A methionine, the very first residue of its chain, lay in the binding site of the target, a DUF1904 domain-containing protein from Sporomusaceae. The binder was a helical minibinder of 77 residues. All structures and binding effects described here were computed, not measured.

Target sequence: MPQFLIKGMKVKEIQNISTQLVNELEEIIGCPRDYFRIECVDSTLIKDGDIIAECPMVQVNWFDRGQDIQDKVAASLTENIKRAGYEQVEIFFIVLERNKYYENGRHL

Starting binder: SSNYRYPGGLTLEEAKRIQRRIYEAVRRGETEVPEEVYEIIEEAAAESEYLQERLEAARRAGNVAEMLRVFDKAVFA

Computed backbone of the complex, before any changes:
Amino acid sequence: MPQFLIKGMKVKEIQNISTQLVNELEEIIGCPRDYFRIECVDSTLIKDGDIIAECPMVQVNWFDRGQDIQDKVAASLTENIKRAGYEQVEIFFIVLERNKYYENGRHL
Amino acid sequence: SSNYRYPGGLTLEEAKRIQRRIYEAVRRGETEVPEEVYEIIEEAAAESEYLQERLEAARRAGNVAEMLRVFDKAVFA
């Protein structure tokens, strides 16, 4: 169940790219489409007392799939977000452990 | 890199091939899968008592769609 937490983008922008993004991610990762969770996270970037413009930042929470698949996912995210009009995109991955992921009180 | 192995020791291509075989069995209305396919699902779910229990119940019920759901959760979650 890959989860994508996206800061620095508007909900409508994420909506507009989401179908193409999931089409690409399904091919890269192999997950059923309903496993992808894409969330818009409200955020305010503060730097030295100022509120500043945000570049999109994507946190990916998932189970590890190796560097090659990870690089392809990062490329797909970057390409789609840049097509939405952004010049800078930052992405990082948080690897979960299966036995710490619970579904209705049962871990995987 | 391309050396990553999904649960059950599967490459991405192998996992997708097994997924398609189970899906085709679902489409044909079959109540079981070949033993070699069942063993692959079983191995993919080996680290999860939860998924093992679901797989066993699916087999008893002849529910190949649930076997597919177990395979997907084990391999592609």
């Amino acid at each position: 169940m890959p989860q994508f937490l996206i800061k620095g983008m508007k909900v409508k922008e994420i909506q507009n790219i989401s179908t193409q993004l999931v089409n690409e991610l399904e091919e890269i990762i192999g997950c059923p489409r309903d496993y992808f969770r894409i969330e818009c996270v409200d955020s305010t970037l503060i730097k030295d007392g100022d509120i500043i413009a945000e570049c999109p930042m994507v946190q990916v929470n998932w189970f590890d799939r190796g560097q090659d698949i990870q690089d392809k996912v990062a490329a797909s995210l970057t390409e789609n977000i840049k097509r939405a009009g952004y010049e800078q995109v930052e992405i990082f991955f948080i690897v979960l452990e299966r036995n710490k992921y619970y579904e209705n009180g049962r871990h995987l | 890199s391309s050396n990553y192995r999904y649960p059950g020791g599967l490459t991405l291509e192998e996992a997708k091939r097994i997924q398609r075989r189970i899906y085709e069995a679902v489409r044909r209305g079959e109540t079981e899968v070949p033993e070699e396919v069942y063993e692959i699902i079983e191995e993919a779910a080996a680290e999860s008592e939860y998924l093992q229990e679901r797989l066993e119940a699916a087999r008893r019920a002849g529910n190949v769609a649930e076997m597919l759901r177990v395979f997907d959760k084990a391999v592609f979650a």

In the starting model, binder Phe76 lay against target Gly30 and Cys31, and the binder's terminal Ala77 touched target Phe63. Binder Tyr50, Arg54 and Lys73 converged on target Glu103, while binder Tyr4 rested on target Asp64 and Arg65. Each mutant was made from, and compared with, the best design so far, called the reference.

## Mutant 1

The predicted effect of Y50S+K73R on binding, judged against the starting design, was a reduction. Binder Tyr50 had hydrogen-bonded to target Glu103 and covered Leu108; serine did neither, bonding instead to the target's His107 backbone. Binder Arg73 kept a salt bridge to target Glu103, but binder Arg54 lost its own, suggesting that the glutamate was less well served.

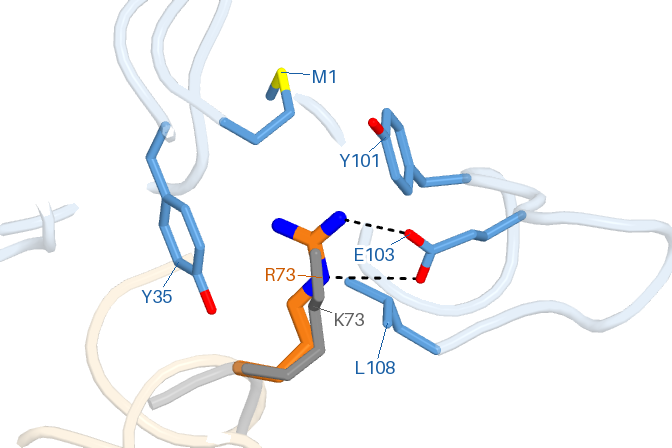
K73R, with the old side chain gray, the new one orange, and target residues including Tyr35, Glu103 and Leu108 blue. In every panel, a dashed line is a polar contact in that particular model; the text counts only contacts that most of the models share.

## Mutant 2

Y4E+V75Y was predicted to bind more loosely than the reference. Binder Tyr4 had bonded to the backbone of target Asp64, and binder Val75 had grazed target Arg98. The mutant could not be placed reliably, so repulsion between the new glutamate and that aspartate was only a possibility.

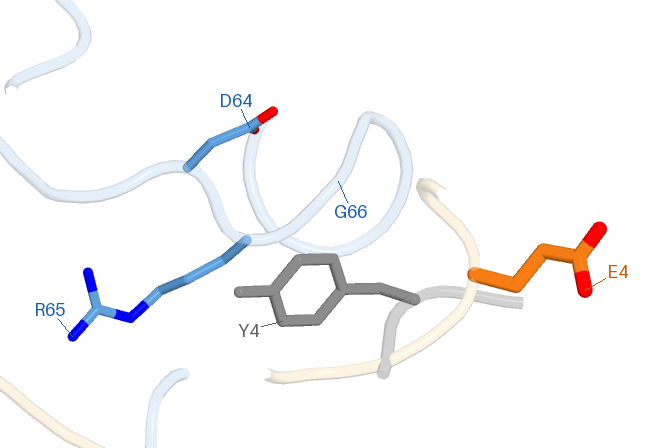
Y4E beside target Asp64, Arg65 and Gly66.

## Mutant 3

D72E+F76Q+A77S weakened predicted binding. No dependable model of the complex emerged. Polar groups had replaced the nonpolar side chains facing target Gly30, Cys31 and Phe63, and may have been costly to bury there.

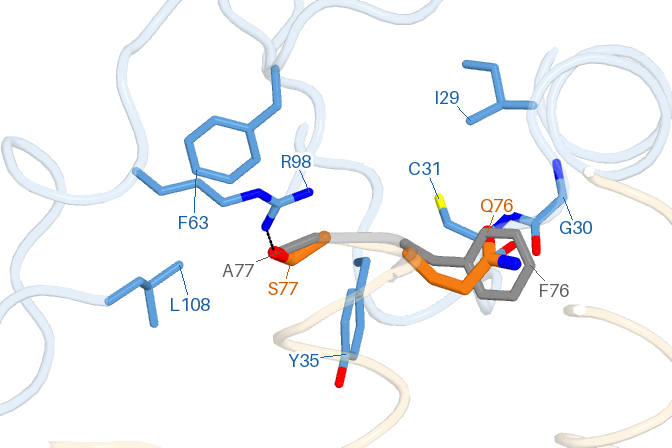
A77S and F76Q near target Gly30, Cys31 and Phe63.

## Mutant 4

The modelled grip of E49D+Y50R+A77L loosened greatly. The changes removed the binder tyrosine lying against target Glu103, Arg106 and Leu108. An arginine there might repel target Arg106, but the mutant's position was too uncertain to assign blame.

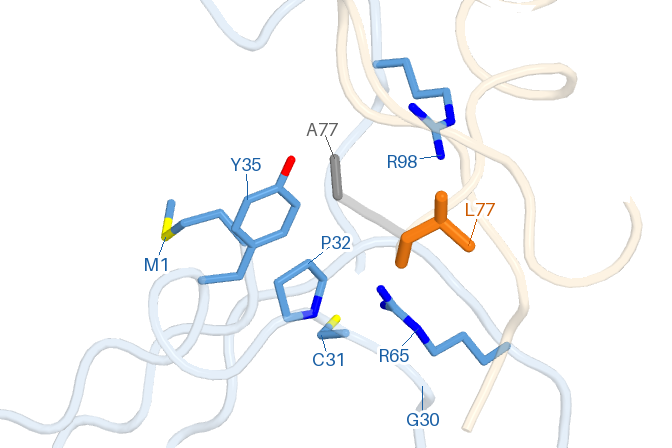
A77L, laid onto the earlier design's pose, near target Met1, Tyr35 and Arg65.

## Mutant 5

With Y4F+A77F, the binder was predicted to grip the target better, and it became the reference. Where alanine had nestled against target Phe63 alone, binder Phe77 also reached the target's Met1, Tyr35, Tyr101 and Leu108, apparently filling a hydrophobic pocket. Binder Phe4 gave up the tyrosine's hydrogen bond but added contact with target Gly66. Elsewhere, binder Leu12 replaced binder Tyr6 against target Ile69, and binder Gln19 bonded to the target's Gly30 backbone. Either change could have supplied the gain.

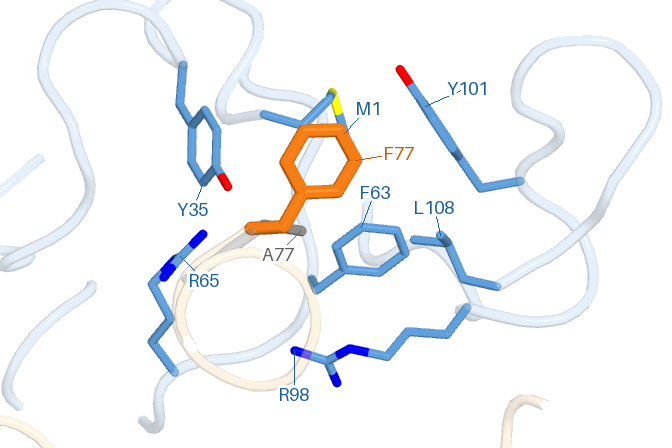
A77F among target Met1, Tyr35, Phe63, Tyr101 and Leu108.

## Mutant 6

The computed effect of F4Q+D72R+F76H was a large reduction in binding. Binder Phe4 had covered the target's Asp64 to Gly66 loop, and binder Phe76 the target's Gly30 and Cys31. Making both polar plausibly cost nonpolar contact, although no trustworthy arrangement was found to confirm it.

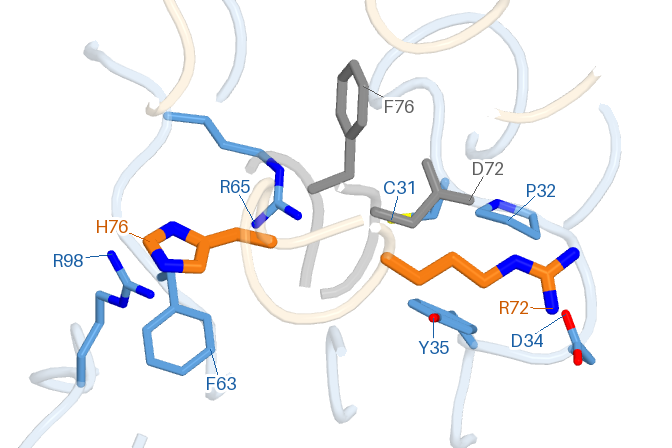
F76H and D72R near target Cys31, Pro32 and Tyr35.

## Mutant 7

L12M+S48D was expected to bind more loosely than the reference. Binder Asp48 gained a salt bridge with target Arg98, but binder Met12 touched target Ile29 instead of Ile69. Binder Lys16 and Gln19 lost their hydrogen bonds to the target backbone, so disturbance along the first helix may have outweighed the new charge pair.

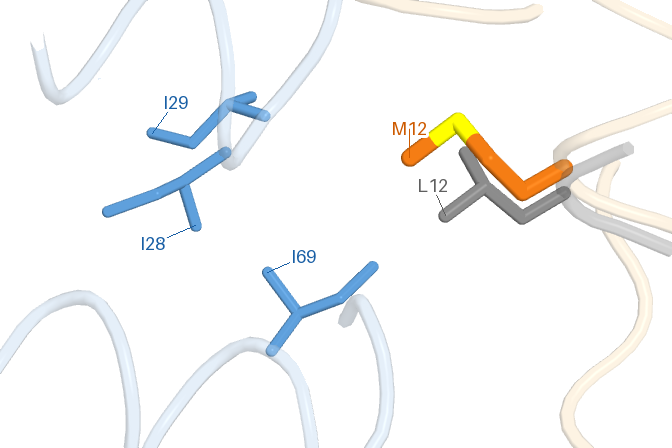
L12M beside target Ile28, Ile29 and Ile69.

## Mutant 8

S1D+R17A strengthened predicted binding, and both changes were carried forward. Binder Ser1 had made no lasting contact, whereas aspartate lay against target Gly66 and formed a backbone hydrogen bond to target Asp68. Binder position 17 stayed out of contact, making the newly anchored terminus the likelier cause.

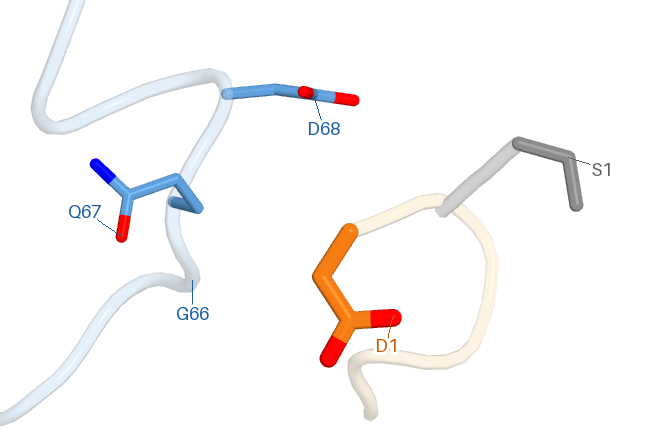
S1D, with the old binder laid onto the new pose, beside target Gly66, Gln67 and Asp68.

## Mutant 9

The modelled grip of Y23K+D72Q+F77V tightened, making this the new reference. Binder Val77 still touched target Met1, Phe63 and Leu108, though no longer Tyr35 or Tyr101, and binder Leu51 now reached target Leu108. Binder Gln72 retained contact only with target Pro32, while binder position 23 remained off the interface. The pocket evidently did not require a large ring, but the contacts did not establish which change helped.

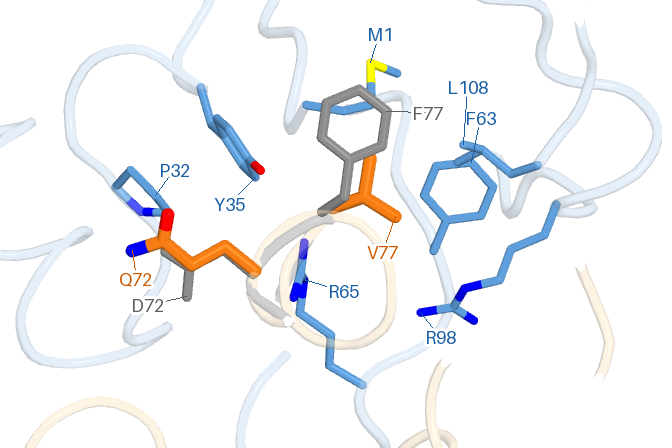
F77V and D72Q near target Met1, Pro32, Phe63 and Leu108.

## Mutant 10

With E32S+I40V+A45V, the binder was predicted to grip about as well as the reference, which was retained. None of these positions touched the target consistently, before or after. Binder Ser48 and Leu51 lost contact with target Leu108, apparently at little cost.

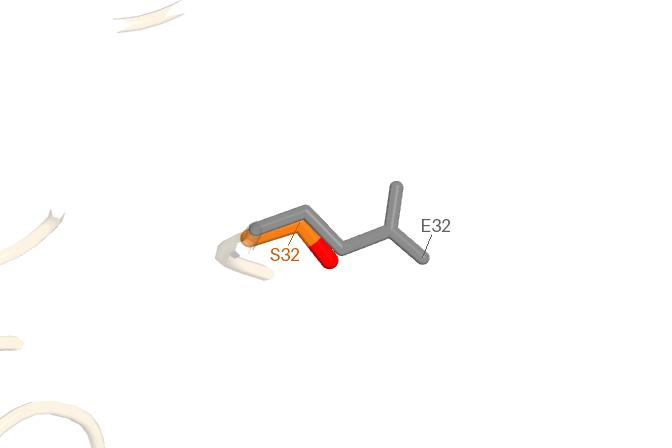
E32S, with no target residue close enough to be drawn.

## Mutant 11

The predicted effect of Q72H+V77F was a reduction in binding. Both new rings touched target Tyr35, and the phenylalanine also reached target Tyr101, while binder Leu51 left target Leu108. Crowding was conceivable, but the added contacts offered no clear explanation.

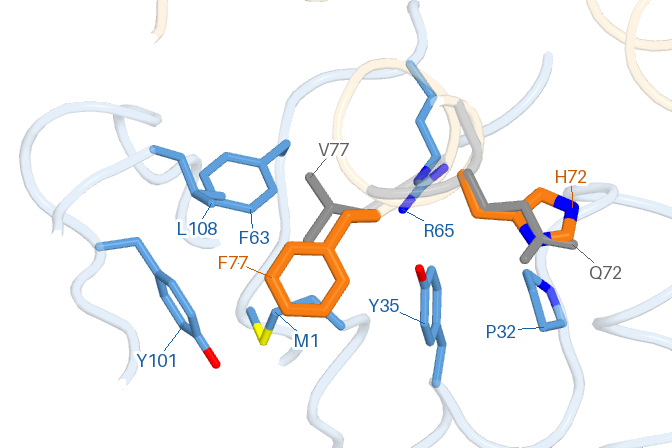
V77F and Q72H near target Pro32, Tyr35 and Tyr101.

## Mutant 12

Y50H+E53D+F76L was computed to bind more loosely than the reference. Binder His50 kept the hydrogen bond to target Glu103 but lost the tyrosine's close fit against that residue and target Leu108. Binder Asp53 still paired with target Arg106, and binder Leu76 kept its predecessor's partners. The smaller side chains probably covered less surface.

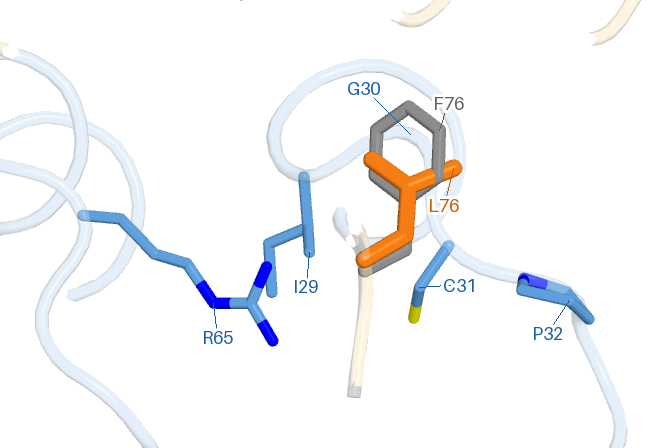
F76L beside target Gly30, Cys31 and Arg65.

## Mutant 13

E49R+K73E+F76L weakened binding in the model. Binder Lys73 had formed a salt bridge with target Glu103 and leaned on target Leu108; glutamate lost both interactions and brought like charges together. Binder positions 49 and 76 kept their partners, so repulsion was the most evident explanation.

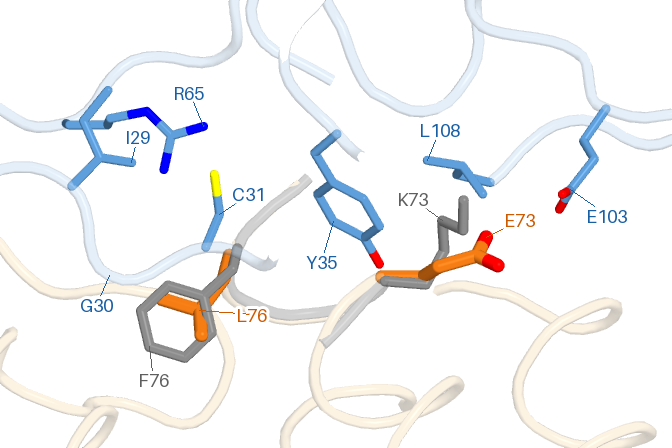
F76L and K73E near target Gly30, Cys31, Glu103 and Leu108.

## Mutant 14

The predicted grip of F76W+V77Q loosened. Binder Trp76 added a hydrogen bond to the target's Ile29 backbone, and binder Gln77 another to target Tyr101. However, binder position 77 lost its backbone bond to target Arg65, binder Gln19 its bond to target Gly30, and binder Lys73 its contact with target Leu108. The new bonds may not have repaid these losses and the burial of an amide.

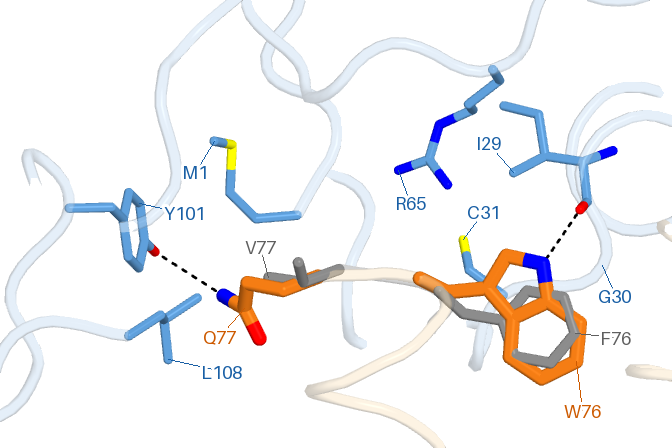
V77Q and F76W near target Ile29, Gly30, Arg65 and Tyr101.

## Mutant 15

With P7G+K73Q, the binder was expected to grip the target far worse. Binder Pro7 had rested on target Arg98, a contact that glycine lacked, and binder Gln73 offered target Glu103 a neutral hydrogen bond in place of a salt bridge. Contacts of binder Tyr6, Leu12 and Gln19 also shifted or vanished, perhaps because glycine made the loop more flexible.

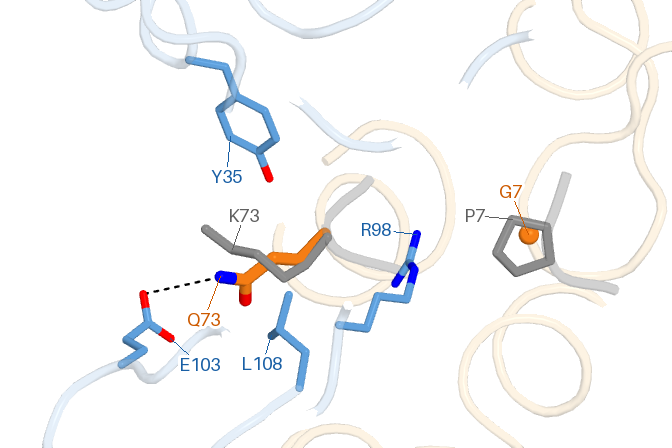
K73Q and P7G near target Tyr35, Arg98 and Glu103.

## Mutant 16

The modelled effect of L12M+E53Y+V77F was a large reduction in binding. Binder Glu53 had paired with target Arg106, whereas tyrosine found no stable partner. Binder Met12 and Phe77 both broadened their contacts, though binder Leu51 again left target Leu108. The missing salt bridge was a plausible contributor.

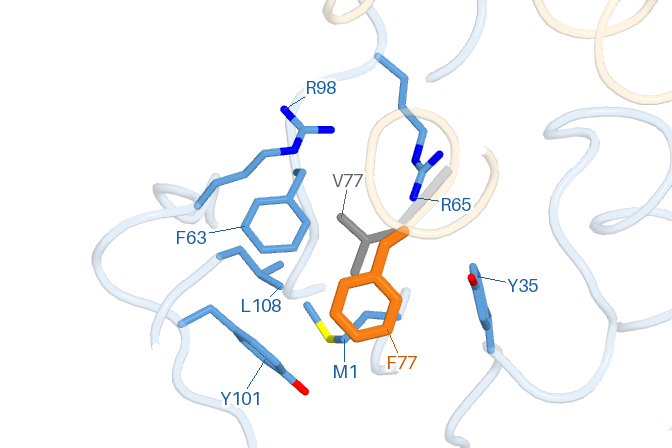
V77F among target Met1, Tyr35, Phe63 and Leu108.

## Mutant 17

S2E+F4L was predicted to bind far more loosely than the reference. Binder Leu4 touched target Arg65 but not Asp64 or Gly66, suggesting that a branched side chain covered this loop less well than a flat ring. Binder Ser2 had brushed target Asp68; glutamate did not, possibly through repulsion.

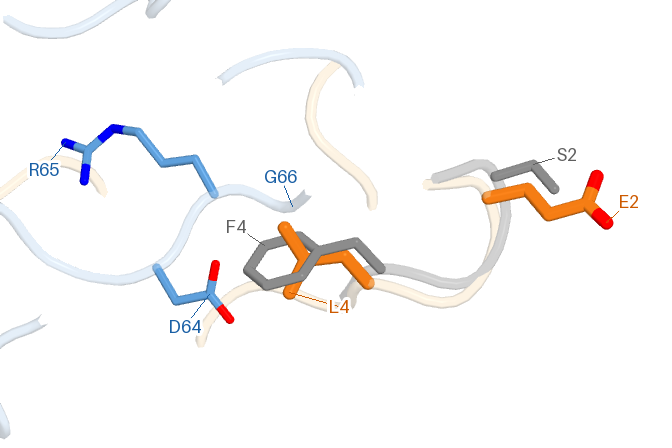
F4L and S2E beside target Asp64, Arg65 and Gly66.

## Mutant 18

D1Y+K73V+V77I weakened computed binding. Binder Tyr1 lost the aspartate's hold on target Gly66 and Asp68, and binder Val73 could not pair with target Glu103. Binder Ile77 gained contact with target Tyr101, but any benefit seemed too small to offset those losses.

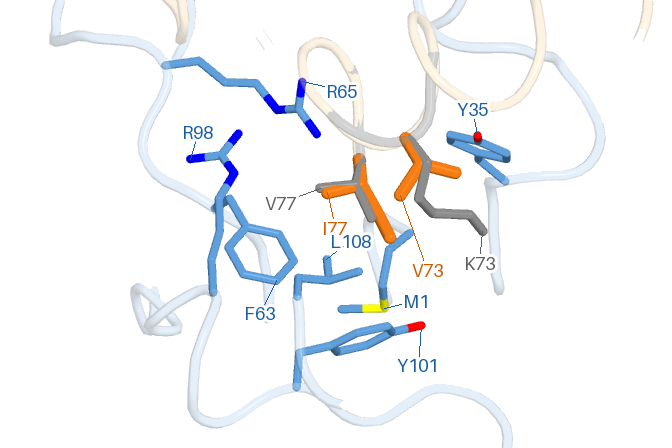
V77I and K73V near target Phe63, Tyr101, Glu103 and Leu108.

## The resulting design

The best design was mutant 9, which carried S1D+Y4F+R17A+Y23K+D72Q+A77V relative to the starting binder and was predicted to bind far better than it.

Final binder: DSNFRYPGGLTLEEAKAIQRRIKEAVRRGETEVPEEVYEIIEEAAAESEYLQERLEAARRAGNVAEMLRVFQKAVFV

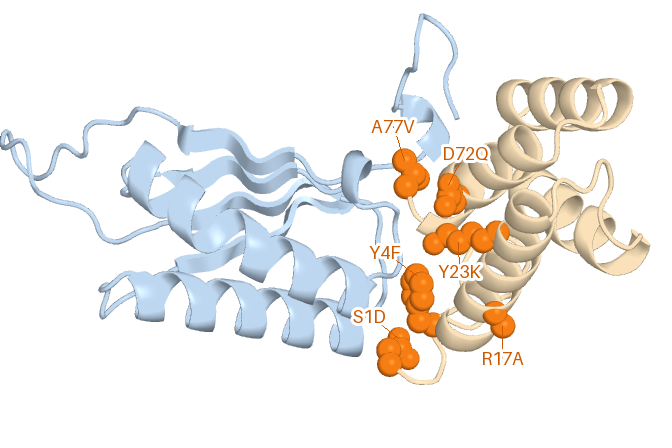
The whole final complex, with the target pale blue, the binder pale orange, and side chains that differ from the start as orange spheres.

Because every mutant combined several changes, preferences at single positions remained inferences. The predictions favored phenylalanine at binder positions 4 and 76, lying against the target's Asp64 to Gly66 loop and its Gly30 and Cys31, respectively. At binder position 77 they favored a nonpolar side chain facing target Met1, Phe63 and Leu108. Phenylalanine featured in a gain over alanine, but the best combination held valine. Binder Asp1, Pro7 and Leu12 appeared to support this arrangement.

Near the target's C-terminus, the predictions favored complementary polar groups: binder Lys73 and Arg54 for target Glu103, binder Glu53 for target Arg106, and binder Tyr50 lying against both. They argued against removing or reversing the charges at binder positions 53 and 73, replacing the rings at 4, 50 and 76 with smaller or more polar groups, making position 77 polar, or putting glycine at position 7.